# Nanobody variants against a DUF427 domain-containing protein

Target, a DUF427 domain-containing protein from Actinomycetes: MTAGHRITVEKGTEHVRVVHGDQVLADTDRPLVLRETGLPVRYYIPAEDVRLDLLTPSDTHTYCPFKGTASYWSLPDAADLVWAYPDPKPEVAEIKDHLCFYEVEITD

Starting nanobody, numbered sequentially rather than by an antibody scheme: QLQLVESGGGLVQAGGSMRLSCAASRNVDYVEIGWHRQAPGKQRELVAKIYRKTPDYADSVKGRFTISRDNTKNTVYLQMNSLKVEDTAVYYCAALLPGGYGPYWGQGTQVTVSS

Backbone model:
Amino acid sequence: MTAGHRITVEKGTEHVRVVHGDQVLADTDRPLVLRETGLPVRYYIPAEDVRLDLLTPSDTHTYCPFKGTASYWSLPDAADLVWAYPDPKPEVAEIKDHLCFYEVEITD
Amino acid sequence: QLQLVESGGGLVQAGGSMRLSCAASRNVDYVEIGWHRQAPGKQRELVAKIYRKTPDYADSVKGRFTISRDNTKNTVYLQMNSLKVEDTAVYYCAALLPGGYGPYWGQGTQVTVSS
């Protein structure tokens, strides 16, 4: 048995919503569910379901050797709360044009 | 780029107290910040971490150490009370950004507890 880094991306059936203060920042029935070794489950939301007009691009970039370079977005009171991989690595190409929030609401 | 600068280390007698500071170069409200330590010849180990207002502690320091954050100063503190010689280590501040791989580390600050 060899322990390794694993990532799976699957279409989710969950309804995912992101609220910050009184603002709905994202609302989707079409999340991607990303599962990654040693990390919490993440919900990637189609960009068209995100209120990008309410978010400010950040100068923060981070590199993941498995997913690629992440870009971040902020609100005035919440720096870097949103990230995405505009040019994801081939193994996770599906998350292109999706954004991920640190905290989401799941409704069933 | 996020930068972390630790301060507050030094020499203290066993039973004493010390407060470490980790100053971040920008807002870190939605960033998990932790303190790790590395004693000579040992591997680096988690001491305490905080996400927003929720702390978590290693068993070896529970009840003696308190982690807190002041988001108006972009600073995370580690209050260390009832220090023991085995708390002697280099203490590192670490930030875990969700889109990266592994923590961002500060340069470390030495804490030496003498008997």

All structures and binding effects described here were computed, not measured.

Trial 1. Introducing G99D was predicted to lower binding sharply. In the starting design, the first parent, the backbone of G99 in CDR3 hydrogen-bonded to target T62, Y72 and Y85. The mutant could not be placed reliably on the target. A backbone held so closely probably left little room for a charged side chain, and G99 was kept.

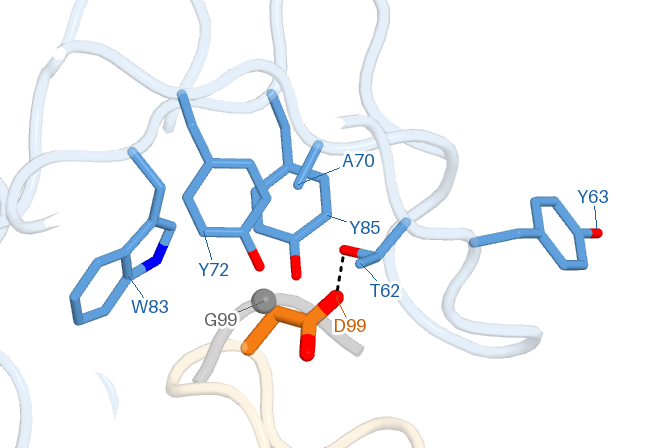
G99D near target T62, Y72 and Y85, with the old side chain in gray, the new one in orange and target residues in blue. Dashes in these pictures mark polar contacts in a single prediction; the description keeps to bonds found in a majority of the models.

Trial 2. When L97Y was applied, predicted binding went up. L97 in CDR3 had rested against target T62 alone. Y97 kept that contact, extended to target T60, Y72 and D80, and hydrogen-bonded to D80. A broad ring with a polar tip seemed to suit this mix of polar and aromatic residues. The mutant became the parent.

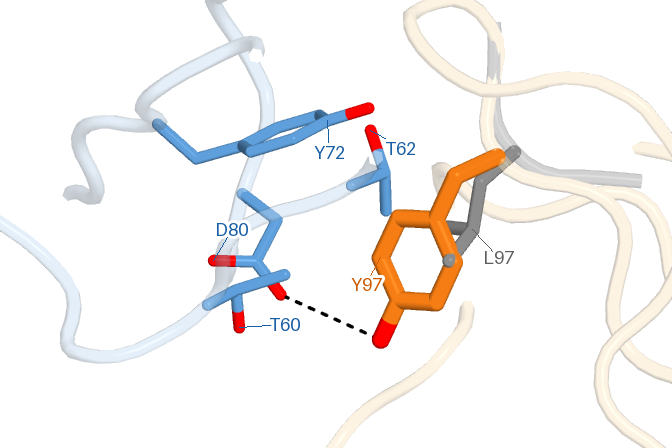
L97Y beside target T60, T62, Y72 and D80.

Trial 3. With P98M, the binder was expected to bind far less tightly. P98 in CDR3 had sat against the target's aromatic Y72, W83 and Y102. M98 kept W83 and Y102, exchanged Y72 for target R42, and added a backbone hydrogen bond to Y102. These contacts did not explain so large a drop, though a long, flexible side chain may have been costly to accommodate. P98 was retained.

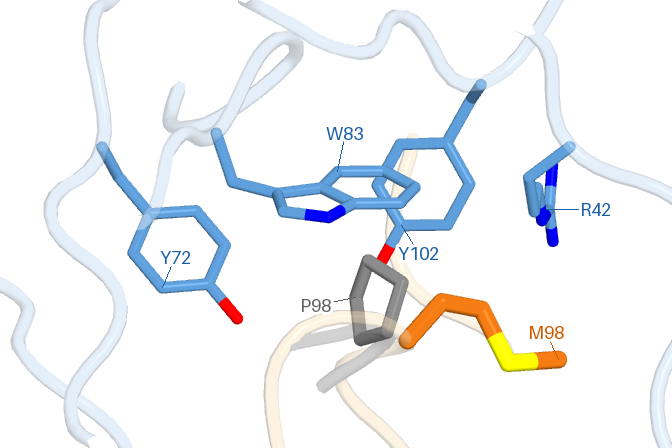
P98M among target R42, Y72, W83 and Y102.

Trial 4. Introducing Y97D greatly lowered modelled binding. Y97 had covered target T60, T62, Y72 and D80, whereas the mutant had no dependable binding geometry. Aspartate would remove the ring's packing surface and could put a negative charge near target D80, and either might have contributed. The parent was unchanged.

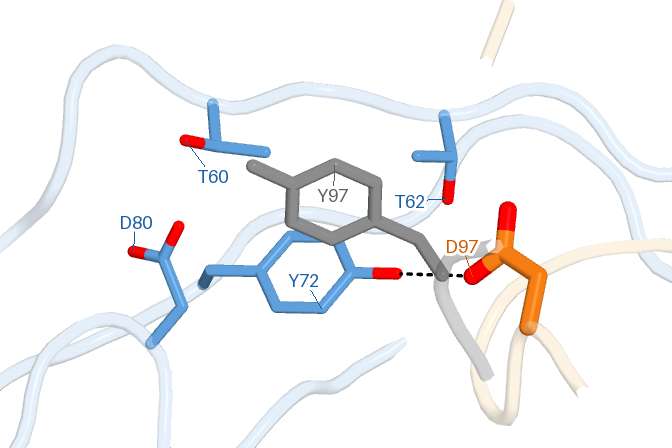
Y97D with target T60, T62, Y72 and D80.

Trial 5. When Y30N/G99Q was applied, computed binding fell steeply. In the parent, Y30 in CDR1 lay against target A78 and L81, and the G99 backbone bonded to target T62, Y72 and Y85. The mutant's position was too uncertain to assign contacts. Lost hydrophobic packing at binder position 30 and crowding at 99 were both plausible, but could not be separated. Neither mutation was kept.

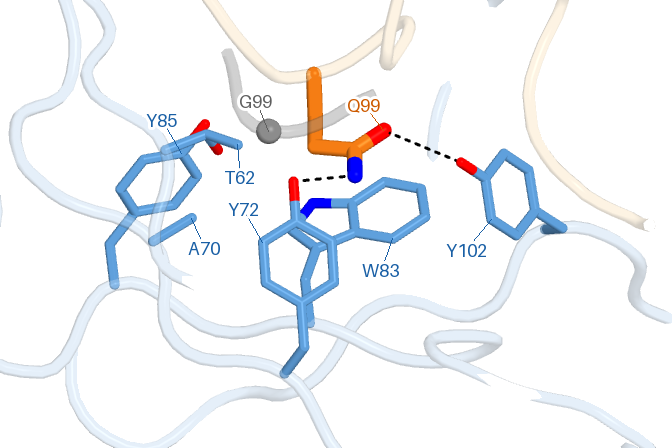
G99Q near target T62, Y72, W83 and Y85.

Trial 6. With G99D, now on the parent carrying Y97, the binder was expected to bind much less tightly. D99 touched target C64, formed a salt bridge with target K67 and hydrogen-bonded to target Y85, but also approached the like charge of target E36. Glycine's backbone bonds to target T62 and Y72 disappeared, as did the bond from binder G100 to T62, while binder Y104 gained one to the backbone of target H61. Making room for aspartate apparently cost more than the salt bridge returned, and the mutation was dropped.

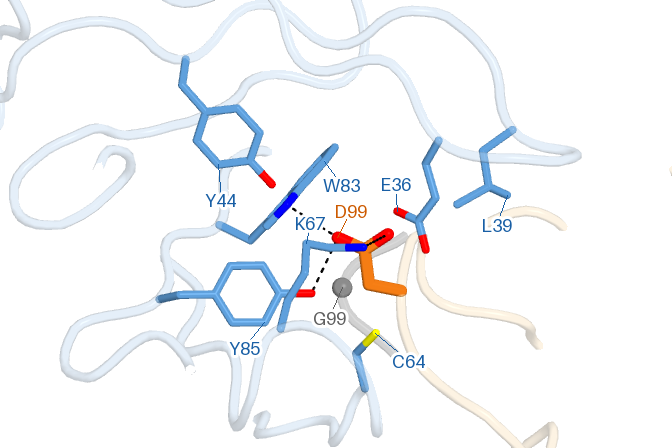
G99D among target E36, C64, K67 and Y85.

Trial 7. Introducing Y30I/P98I was predicted to weaken binding severely. Y30 had contacted target A78 and L81, and P98 target Y72, W83 and Y102. No trustworthy complex emerged for the mutant. Keeping both positions hydrophobic was not enough, perhaps because branched isoleucine had an unsuitable shape at one or both. The parent stayed.

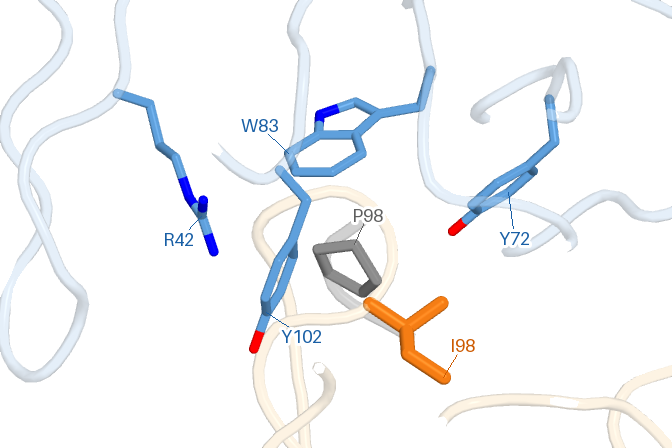
P98I beside target R42, Y72, W83 and Y102.

Trial 8. When Y97I was applied, predicted binding dropped a long way. The mutant did not settle into a reliable position, so its contacts were unknown. Isoleucine probably lacked the reach to span target T60, T62, Y72 and D80, and its side chain could not replace tyrosine's hydrogen bond to D80. Y97 was kept.

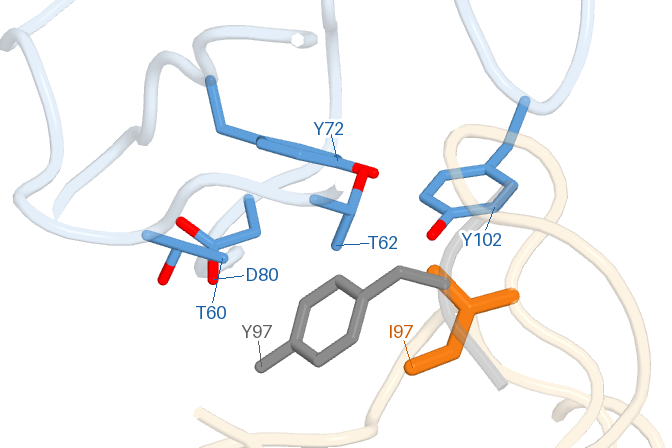
Y97I near target T60, T62, Y72 and D80.

Trial 9. With Y51V/P98A, the binder was expected to bind more tightly. V51 in CDR2 touched target Y102, as Y51 had. A98 retained proline's contacts with target W83 and Y102 but not with Y72. Binder Y30 now also reached target Y102, while target D80 lost its salt bridge with binder R26 and its hydrogen bond with binder Y97. Smaller side chains may have let the loops fit better around target Y102, though neither mutation could be credited alone. The double mutant became the parent.

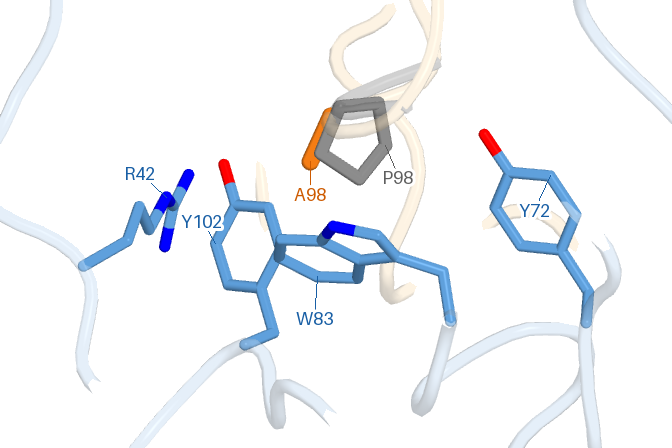
P98A among target R42, Y72, W83 and Y102.

Trial 10. Introducing N27F/Y97H lowered computed binding by a wide margin. N27 in CDR1 had only grazed target D77, A78 and A79, and F27 lay against A79. H97 kept tyrosine's contacts with target T60, T62 and Y72 but no longer reached D80. Backbone hydrogen bonds from binder G99 and G100 to target T62, and from binder Y101 to target Y63, were also lost. The smaller ring may have supported CDR3 less well, but a cost from F27 could not be excluded. Both mutations were dropped.

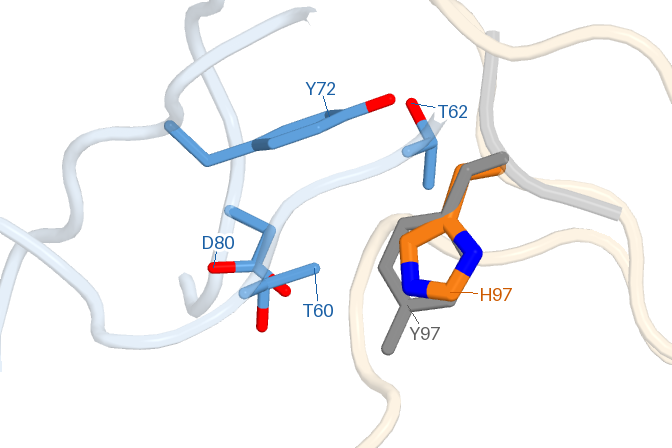
Y97H beside target T60, T62, Y72 and D80.

Trial 11. When V51L/G99D was applied, modelled binding went down sharply. L51 touched target Y102 just as V51 had. Of glycine's target partners T62, Y72 and Y85, D99 held only Y85, and binder G100 and Y101 lost their backbone bonds to target T62 and Y63. New hydrogen bonds from binder A98 to target R42 and binder Y101 to target E36 did not compensate. Its earlier results made G99D the likelier cause. The parent was retained.

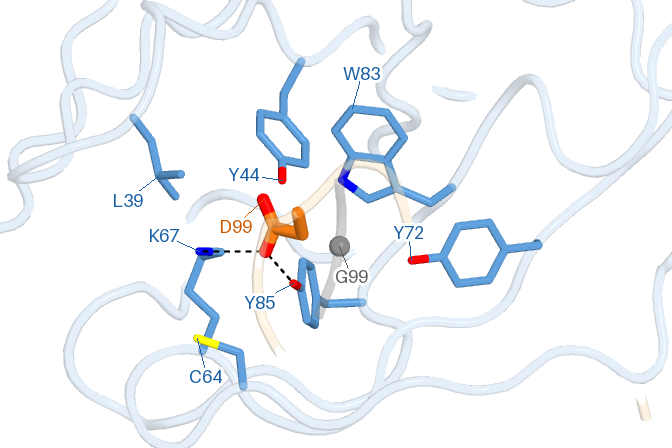
G99D near target K67, Y72, W83 and Y85.

Trial 12. With G99A, the binder was expected to bind about as tightly as the parent. A99 kept the backbone bonds to target Y72 and Y85 and added contact with target W83. The bonds from binder positions 99 and 100 to target T62 were lost, along with that from binder Y101 to target Y63. Such losses alone were therefore unlikely to explain the earlier drops. The site seemed able to take a methyl group, whose packing may have offset them. With no clear gain, G99 stayed.

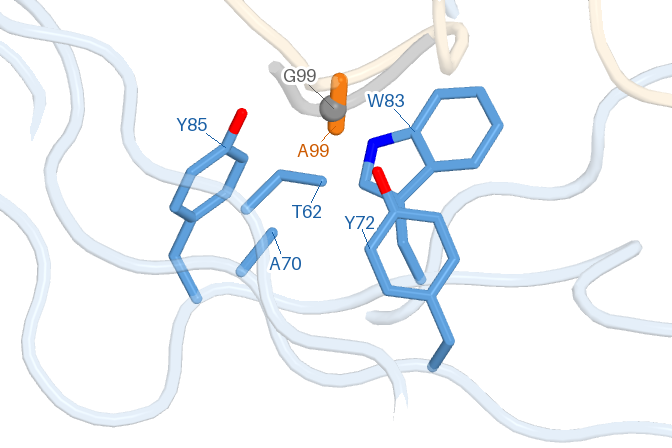
G99A among target T62, Y72, W83 and Y85.

Trial 13. Introducing G102D was predicted to raise binding. Neither glycine nor aspartate at this binder CDR3 position made a lasting contact with the target, so contacts did not explain the gain. Reduced loop flexibility or a longer-range charge effect was possible. The mutant became the parent.

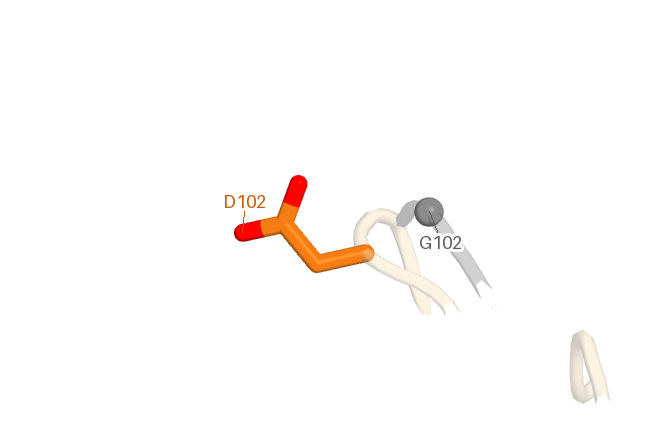
G102D in the binder, with no target residue near enough to be drawn.

Trial 14. When Y30H/G99N was applied, predicted binding fell heavily. H30 kept tyrosine's contacts with target L81 and Y102, lost A78, and hydrogen-bonded to the target backbone at A79 and D80. N99 bonded to target Y72 and Y85 and touched W83, but neither it nor binder G100 still bonded to target T62. Binder Q1 gained a bond to target D59 and binder R26 reached target S58 and A79, while binder N27 and V51 left target A79 and Y102, respectively. These scattered changes suggested that the binder had shifted, possibly to accommodate asparagine, although the mutations were not tested separately. Neither was kept.

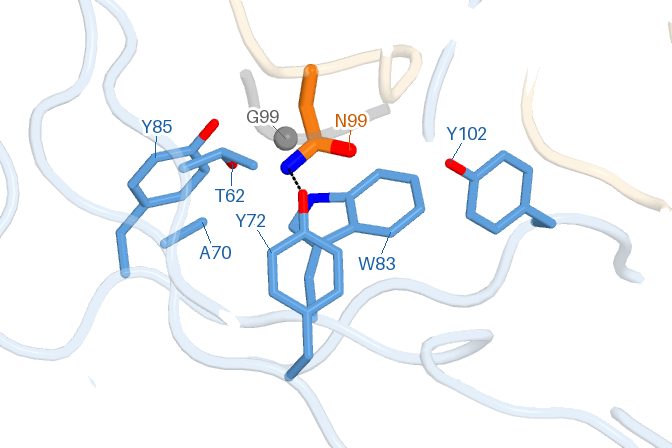
G99N beside target T62, Y72, W83 and Y85.

Trial 15. With G99D, this time on the parent carrying D102, the binder was expected to bind less tightly. In place of glycine's backbone bonds, D99 formed salt bridges with target R42 and K67, touched W83 and hydrogen-bonded to Y85. Binder Q1, Y30 and Y97 gained interactions with target D59, E103 and D80, respectively, while binder N27 left target A79 and binder G100 lost its bond to target T62. Even with oppositely charged partners, aspartate appeared to fit less well than glycine, and G99 was kept.

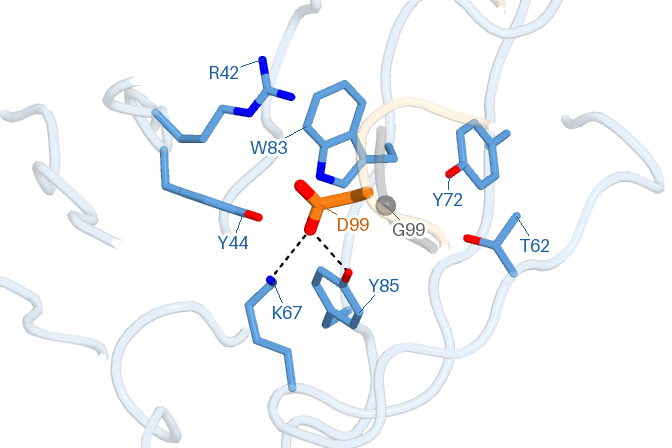
G99D among target R42, K67, W83 and Y85.

Trial 16. Introducing R52K/A98W lowered modelled binding. K52 in CDR2 preserved arginine's packing and salt bridge with target E103. W98 kept alanine's contacts with target W83 and Y102, added target R42, and made backbone bonds to R42 and Y102, but binder V51 lost touch with target Y102. The bulky indole may have displaced neighbouring packing, though a contribution from K52 remained possible. Neither mutation was carried forward.

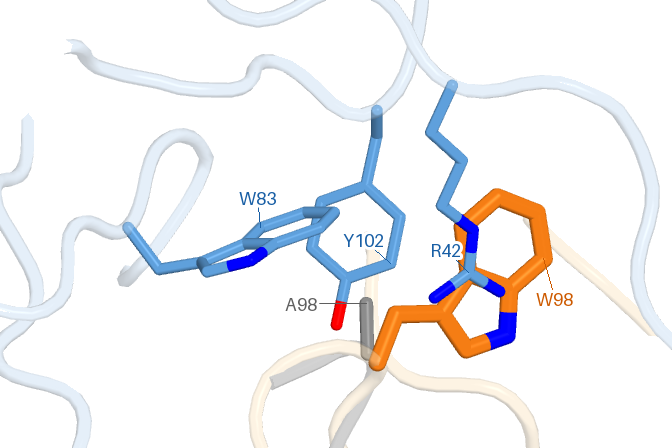
A98W beside target R42, W83 and Y102.

The best design was that of trial 13, which carried Y51V/L97Y/P98A/G102D and was predicted to bind far more tightly than the start, in a confidently modelled complex.

Final sequence: QLQLVESGGGLVQAGGSMRLSCAASRNVDYVEIGWHRQAPGKQRELVAKIVRKTPDYADSVKGRFTISRDNTKNTVYLQMNSLKVEDTAVYYCAALYAGGYDPYWGQGTQVTVSS

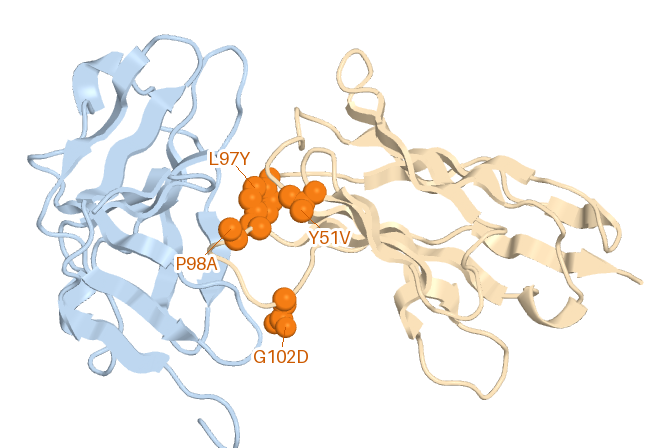
The whole final complex, with the target in pale blue, the binder in pale orange and side chains that differ from the start as orange spheres.

Against this target, the predictions favored an interface carried by binder CDR3 residues 97 to 101. Position 97 did best with tyrosine, spread across target T60, T62, Y72 and D80. Position 98 suited a compact residue against target W83 and Y102. Position 99 needed glycine or alanine, with its backbone bonded to target Y72 and Y85. Binder G100 and Y101, never varied, added backbone bonds to target T62 and Y63, and Y101 lay against target P65 and F66. Aspartate was favored over glycine at binder position 102 despite making no steady contact.

Around this core, the favored design placed binder Y30 on target A78, L81 and Y102, binder V51 (introduced only together with A98) on target Y102, and the positive charge of binder R52 beside target E103. The predictions argued against aspartate or aliphatic residues at binder position 97, long or bulky side chains at 98, and side chains larger than alanine at 99, where aspartate was disfavored even when it found salt bridges.